The target is an ArsR family transcriptional regulator from Alphaproteobacteria, possibly a single domain of it.

Target sequence: MVQVSDTTLDALFHALADPTRRAIVRMLAERPHGLGELALVFPMSSVAVSKHVRTLETAGLVTRQVRGRSHLCSLEPMALLAAHRWLQAYEIFWIERLDALEGLLAEMKREAGPS

Starting nanobody, numbered sequentially along the chain: QVQLQESGGGLVQAGGSLRLSCAASGITISGNYLAWYRQTPGKQRERIAIIYLGTIINYVDSVKGRFTISRDDAKNTMYLQMNSLIPEDTAVYYCNLIEAYYDDFEDFWGRGTQVTVSS

The two are predicted to dock like this:
Amino acid sequence: MVQVSDTTLDALFHALADPTRRAIVRMLAERPHGLGELALVFPMSSVAVSKHVRTLETAGLVTRQVRGRSHLCSLEPMALLAAHRWLQAYEIFWIERLDALEGLLAEMKREAGPS
Amino acid sequence: QVQLQESGGGLVQAGGSLRLSCAASGITISGNYLAWYRQTPGKQRERIAIIYLGTIINYVDSVKGRFTISRDDAKNTMYLQMNSLIPEDTAVYYCNLIEAYYDDFEDFWGRGTQVTVSS
Repeated sequence: MVQVSDTTLDALFHALADPTRRAIVRMLAERPHGLGELALVFPMSSVAVSKHVRTLETAGLVTRQVRGRSHLCSLEPMALLAAHRWLQAYEIFWIERLDALEGLLAEMKREAGPS
Repeated sequence: QVQLQESGGGLVQAGGSLRLSCAASGITISGNYLAWYRQTPGKQRERIAIIYLGTIINYVDSVKGRFTISRDDAKNTMYLQMNSLIPEDTAVYYCNLIEAYYDDFEDFWGRGTQVTVSS
């Protein structure tokens, strides 16, 4: 389990603010991938892909196991929990809006229903 | 046994469109890397488009904005929509399925389909 500090949360949001890194996270959510596999999809050098992976590692989202010359990358899904919890603190702003809509829809059914 | 069968090639005027299909049998396309390659005489085979997980899609610069790779998992078929064709697009087009587990890759290839763009 990755412990989250303010600086870790900053690194997490920075890491996720890039479409390539989000695609890497999506790939790793399916299964572990080698760096060679990750480079297969993206139109960039293996050095560039490795830099993206290092940014994800700094944020705690990815761990790397070295097998000879191969680098196996795995997602640390518990690292995403910090971002989820941060967003969750603000869900009140749209839950109340959804509750109001639900009430309106229920009132519309009562007005339309029994005759 | 895995087989890939391309169709939809042919002769087309510059500015025209074609849609290539690649039907797979003996393997499901979902969860695998799917790509289109092309080869002109005397040159190496070039990967022009790749799709993974249905939403990770990349193109070589020479076809961006003109070609669209897609897939239909229910039909186990990959497609390449080619628009605004130019004579430089004349080539044999190959579909490719890559079954990959970590650093172990296995390639499957179609026979190829000829696309000829006349000026």

All structures and binding effects described here were predicted by computation, and none was measured.

The first mutant combined Y102->R and F105->I in CDR3 of the starting nanobody, which had no reliably modelled binding position and so no contacts to assign. The calculation disfavored the pair. This mutant could not be placed either, leaving no structural explanation, and the starting design remained the baseline.

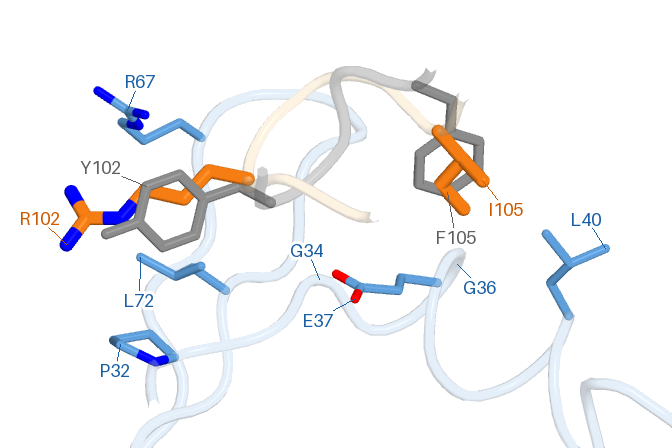
Y102->R and F105->I near target E37, L40, R67 and L72, with old side chains in gray, new ones in orange and target residues in blue. Here and below, any dashes link polar atoms that lie close in one sampled model; the discussion ignores those that don't recur across predictions.

F105->M was then tried alone, again with no known contacts for the phenylalanine. Computed binding went up, and this became the baseline. The nanobody now had a defined position, with M105 against target G36, E37 and L40. A flexible side chain may have fitted beside that helix more easily than a rigid ring.

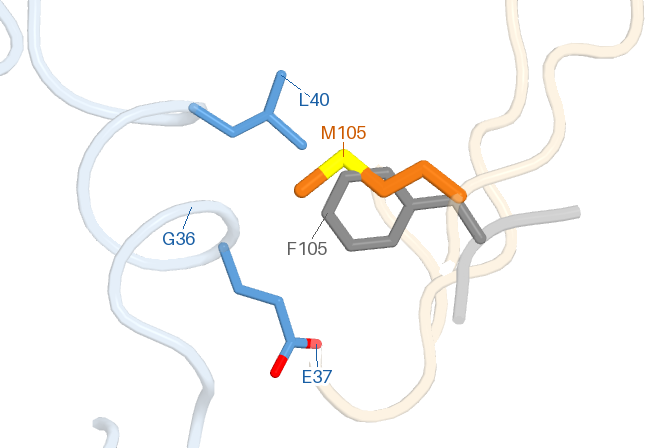
F105->M with target G36, E37 and L40.

In CDR1, Y33->F removed the hydroxyl from a tyrosine that lay against target M27, L40 and V41 and hydrogen-bonded to target E37. The modelled interaction got stronger, so the mutation was kept. F33 touched all four residues without the hydrogen bond. This largely hydrophobic patch probably suited a plain ring better than one carrying a polar group.

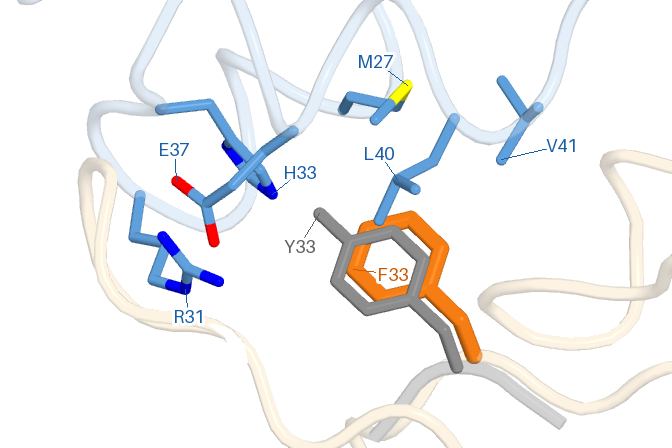
Y33->F among target M27, E37, L40 and V41.

A100->P altered a CDR3 residue that touched target E37 and made a backbone hydrogen bond to target R31. The mutant was far less likely to bind, by the model, and was dropped. It had no dependable placement. Proline lacks an amide hydrogen and restricts the backbone, either of which could have upset the loop here.

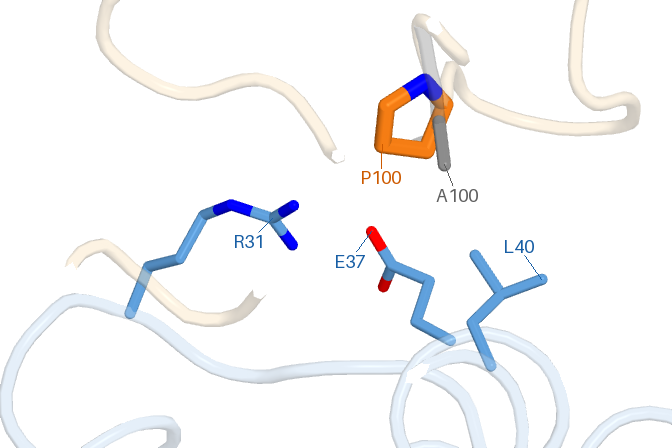
A100->P laid onto the earlier design's pose, near target R31, E37 and L40.

F33->W enlarged the ring sitting on target M27, E37, L40 and V41. Computed binding fell sharply, and F33 stayed. The model no longer settled on a complex, suggesting that the patch had room for a six-membered ring but not for an indole.

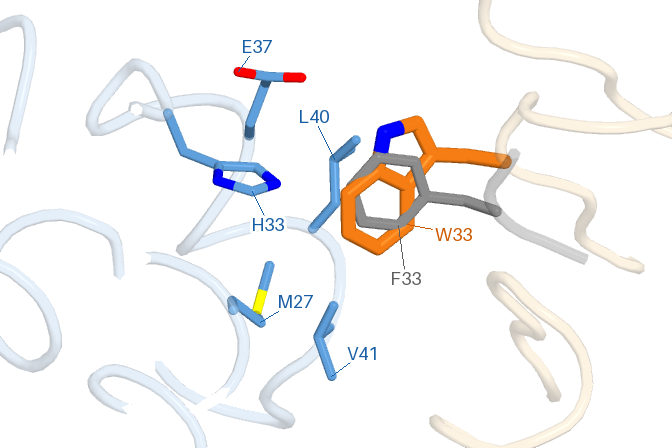
F33->W with target M27, H33, E37, L40 and V41.

Y102->D replaced a CDR3 tyrosine that rested on target S70 and L72 and hydrogen-bonded through its backbone to target E37. The calculation disfavored it, and the baseline held. D102 formed a salt bridge with target R67, and the nanobody's D103 gained contacts with target G34, G36 and E37. However, the tyrosine's contacts vanished, as did that between nanobody F33 and target E37. The new polar interactions apparently could not make up for the lost packing.

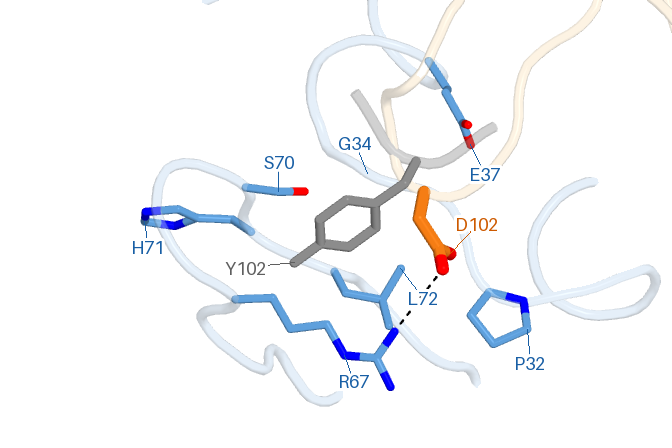
Y102->D with target E37, R67, S70 and L72.

The next mutant paired L53->F in CDR2 with Y101->N in CDR3. The leucine had packed against target M27 and E30, while the tyrosine only grazed target R31 and E37. The modelled interaction got much weaker, and neither mutation was kept. No convincing complex emerged. Crowding by the larger ring at 53 was one possibility, but the two effects could not be separated.

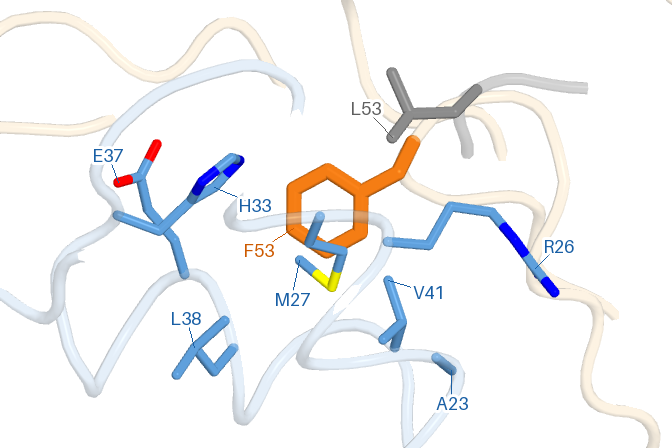
L53->F laid onto the earlier design's pose, near target A23, R26 and M27.

L53->A shortened that same leucine on target M27 and E30. Computed binding went down, so the leucine stayed. A53 reached only E30, and the nanobody also lost the contacts of Y52 with target V41 and N58 with target P43, plus the backbone bond from Y102 to target E37. The leucine's bulk probably helped seat CDR2 as a whole.

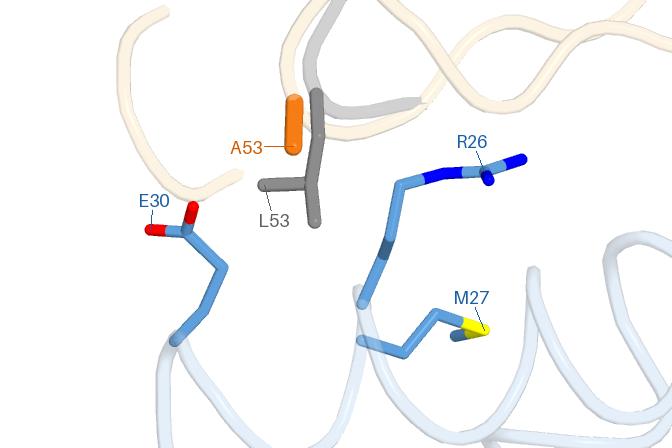
L53->A with target R26, M27 and E30.

Y101->Q changed, on its own, the tyrosine that brushed target R31 and E37. Computed binding was essentially unchanged, and the baseline was retained. Q101 just skimmed E37, while nanobody D103 picked up packing against target S70. The ring seemed to contribute little in this background.

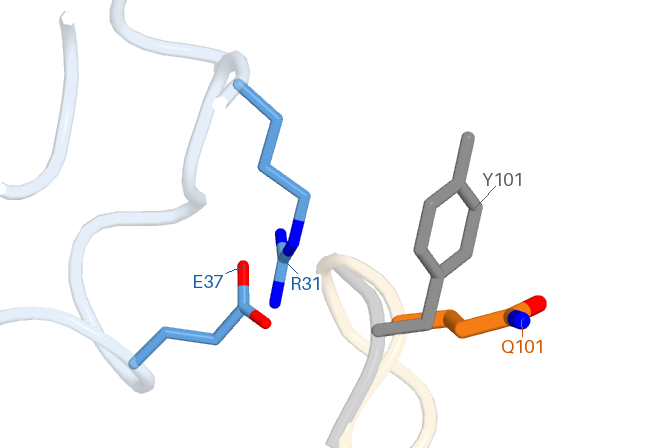
Y101->Q with target R31 and E37.

With Y102->T, a short, branched residue took the place of the ring on target S70 and L72, whose backbone bonded to target E37. This was strongly disfavored by the calculation and discarded. The nanobody could no longer be positioned with confidence. As with aspartate, the likely problem was too little side chain to cover L72.

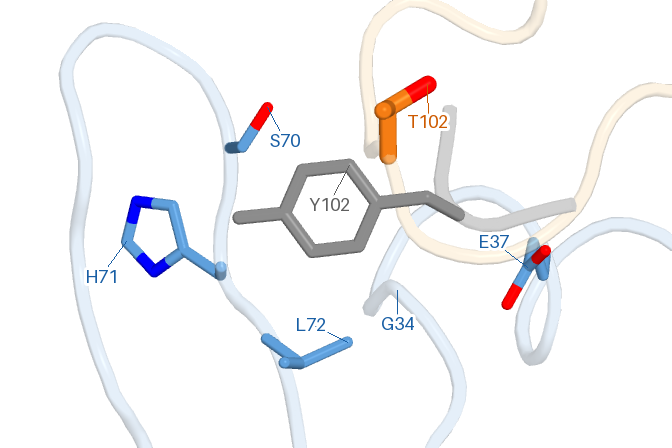
Y102->T with target E37, S70 and L72.

Y52->I and D103->R came together. In CDR2, Y52 had touched target M27, H33 and V41 and hydrogen-bonded to H33, while D103 in CDR3 had hydrogen-bonded to target S70. By the model, the mutant was much less likely to bind, and it was set aside. It had no well-defined binding position. Either the missing ring or the reversed charge could have been responsible.

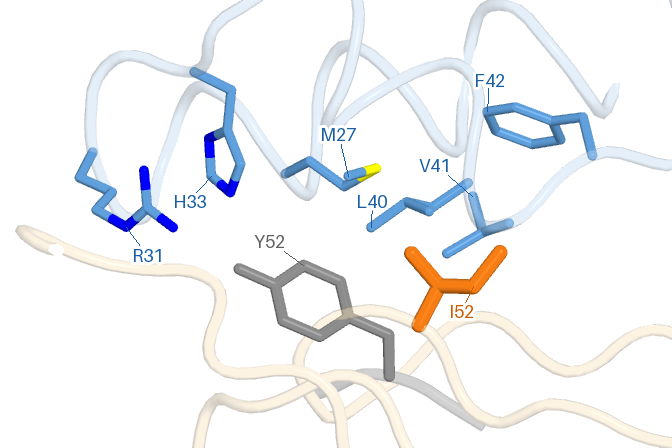
Y52->I laid onto the earlier design's pose, near target M27, H33 and V41.

Another double mutant carried G54->P, at a CDR2 position with no consistent target contact, and A100->S, at the alanine that touched target E37 and made a backbone bond to target R31. The modelled interaction got stronger, and both mutations entered the baseline. P54 stayed clear of the target, while S100 packed on E37 and hydrogen-bonded to it. Nanobody I50 reached target L40, and D103 reached target G34 and the backbone of G36, although Y52 lost target V41 and L53 lost target M27. The serine's hydroxyl may have anchored CDR3 and the proline may have stiffened CDR2, but neither was tested alone.

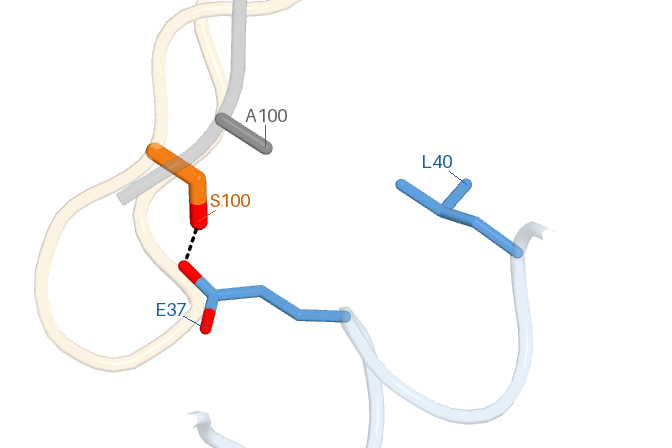
A100->S with target E37 and L40.

S30->G removed a CDR1 side chain that had no lasting contact with the target. The calculation showed no real difference, so S30 remained. The glycine made no steady contact either, as expected for a position outside the interface.

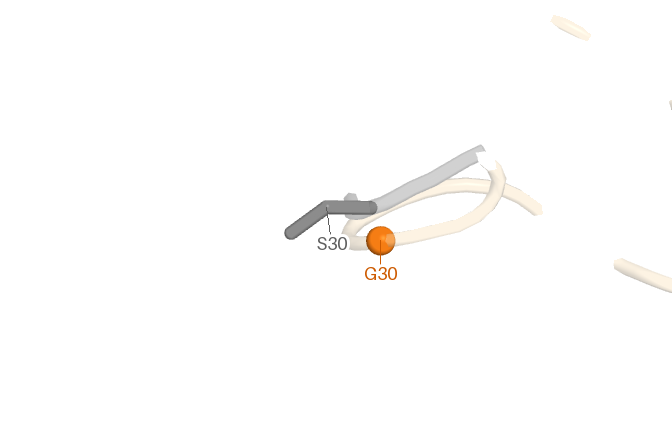
S30->G, with no target residue close enough to be drawn.

M105->R put a positive charge in place of the methionine lying on target G36, E37 and L40. The calculation favored it, making this the new baseline. R105 itself only grazed L40, but nanobody G31 gained a backbone hydrogen bond to target R31, and Y101 now packed against that arginine too. The contacts did not fully explain the gain. It may have come indirectly, from a flexible side chain letting the loops settle differently.

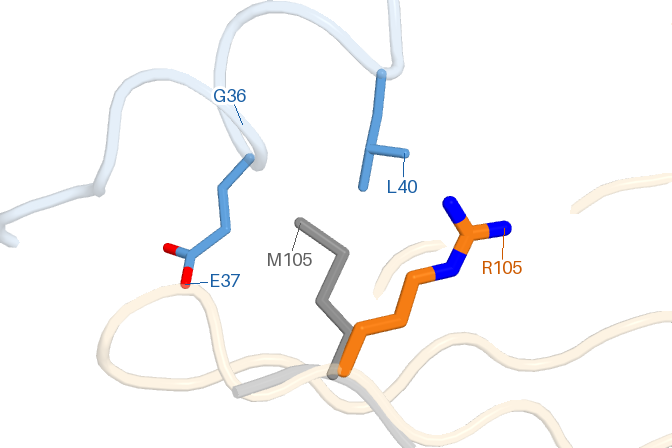
M105->R with target G36, E37 and L40.

S100->G and Y102->F each removed a hydroxyl from CDR3. S100 had packed on and hydrogen-bonded to target E37, with a backbone bond to target R31. Y102 had packed on target R67 and L72, hydrogen-bonding to R67 and, through its backbone, to E37. Computed binding dropped steeply, and the baseline stood. G100 hardly touched R31 or E37, and F102 kept its packing but neither hydrogen bond. Nanobody D103 also lost its contact with target G34 and its backbone-mediated bonds to G36 and, in part, E37. The loop's polar network seemed to have loosened, though each mutation's share was unknown.

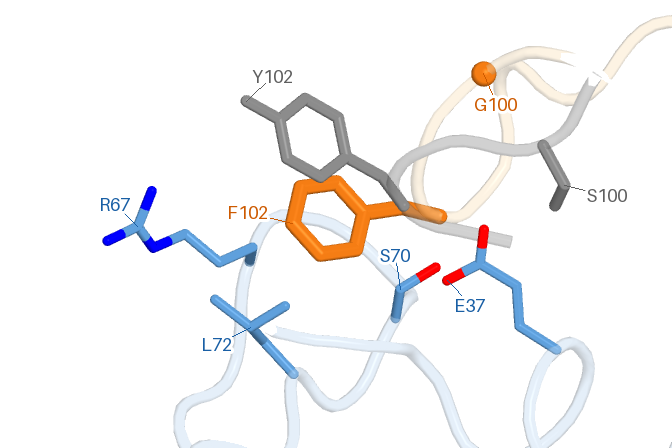
S100->G and Y102->F with target E37, R67, S70 and L72.

Y52->Q was combined with D103->H. The tyrosine had lain against target M27, E30 and H33, hydrogen-bonding to H33. The aspartate had touched target G34 and hydrogen-bonded to S70 and the backbone of G36 and E37, despite sitting near E37's negative charge. The calculation heavily disfavored this mutant, and it was dropped. No reliable complex was found. Two well-connected residues had again changed at once, so neither could be singled out.

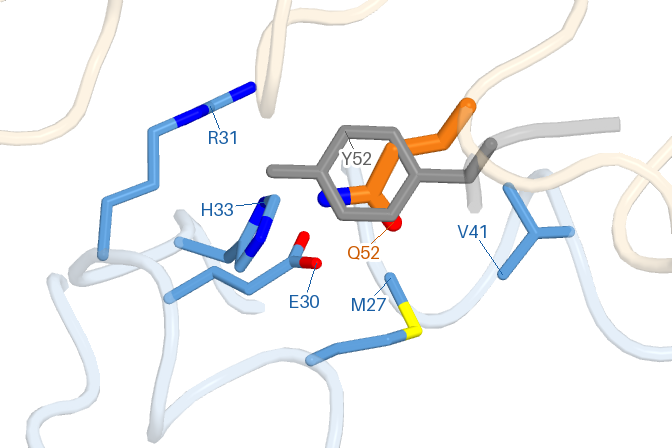
Y52->Q with target M27, E30, H33 and V41.

Y52->F took only the hydroxyl from the tyrosine that packed on target M27, E30 and H33 and bonded to H33. The modelled interaction got weaker, so Y52 stayed. F52 preserved the packing but lost the hydrogen bond. In CDR3, S100 and Y101 lost their contacts with target R31, and Y102 its backbone bond to target E37. Unlike the hydroxyl at nanobody position 33, this one appeared to help hold the interface in register.

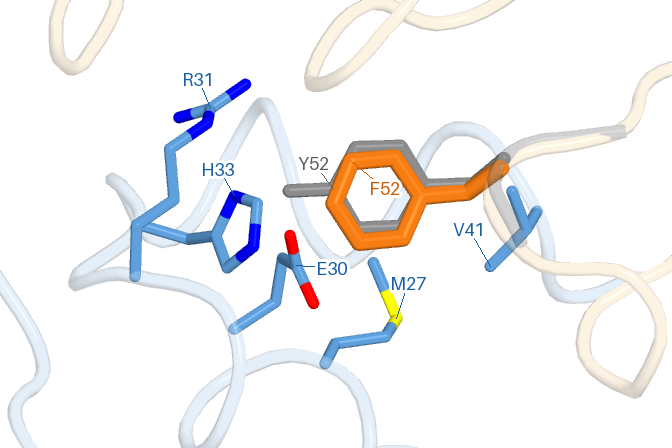
Y52->F with target M27, E30, R31 and H33.

S100->R placed a long, charged side chain where serine had bonded to target E37 and, by its backbone, to target R31. Computed binding went down a long way, and the serine was retained. R100 made a salt bridge with E37, but the bond to R31 disappeared. So did the packing of nanobody Y101 on R31, along with D103's contact with target G34 and its own backbone's bond to E37. The arginine was probably too large, displacing the loop to make one ion pair.

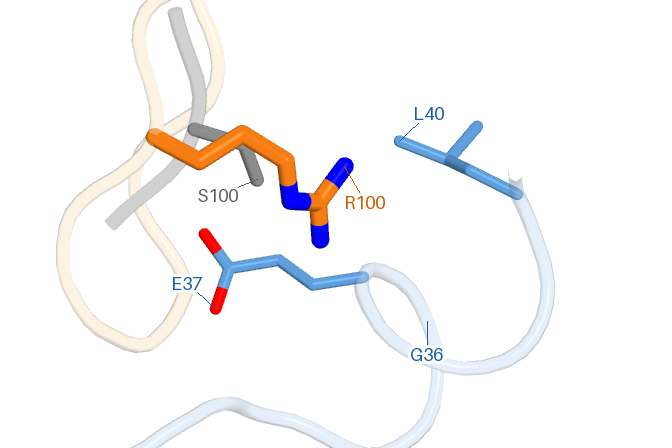
S100->R with target G36, E37 and L40.

Y101->D replaced the tyrosine that by now packed on target R31. The mutant was less likely to bind, by the model, and was not kept. D101 formed no salt bridge with R31 and only brushed target E37. Nanobody G31 and Y102 lost their backbone bonds to target R31 and E37, respectively, and D103 lost target G34. Since glutamine had been tolerated earlier, the cost may have come from a negative charge near E37, or from the ring mattering more once it lay on R31.

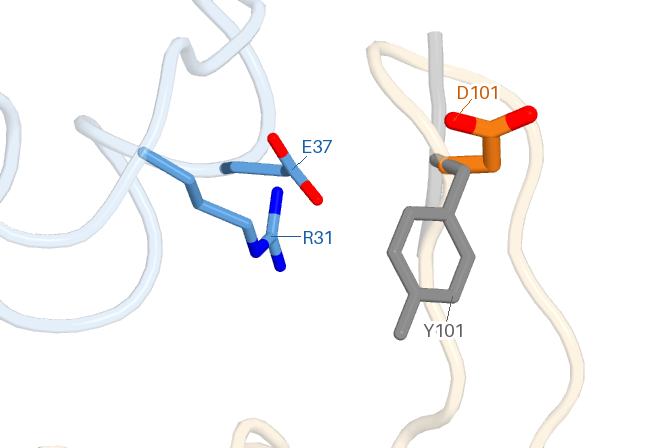
Y101->D with target R31 and E37.

The best design overall carried Y33->F, G54->P, A100->S and F105->R, the last by way of methionine. It had a confidently modelled interface and was far more likely to bind than the starting nanobody, according to the calculation.

Final nanobody: QVQLQESGGGLVQAGGSLRLSCAASGITISGNFLAWYRQTPGKQRERIAIIYLPTIINYVDSVKGRFTISRDDAKNTMYLQMNSLIPEDTAVYYCNLIESYYDDREDFWGRGTQVTVSS

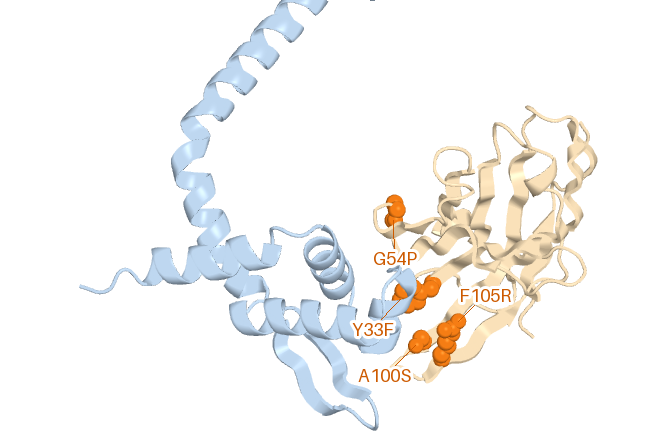
The final complex, with the target in pale blue, the nanobody in pale orange and side chains that differ from the start as orange spheres.

The predictions favored hydrophobic cover for target M27, L40 and V41, supplied by nanobody F33, I50, I56 and I98. At nanobody position 33, phenylalanine was preferred to both tyrosine and tryptophan. In CDR2, the calculation favored tyrosine at 52, with its hydroxyl available to target H33, and leucine over alanine at 53, beside target R26 and E30.

Around target R31 and G34 to E37, the predictions favored a CDR3 shaped for hydrogen bonding. That meant a small residue at 100, with serine in the best design, and tyrosine at 102 against target R67 and L72. Nanobody D103 bonded to the target's backbone and S70, although it was never mutated alone. Position 105 did best with long, flexible side chains, and 101 tolerated glutamine in an earlier baseline. The changes to avoid, by the model, were proline or arginine at 100, aspartate at 101 and short side chains at 102. Neither new salt bridge, to target R67 or E37, raised computed binding, and both came at the expense of existing packing and backbone hydrogen bonds.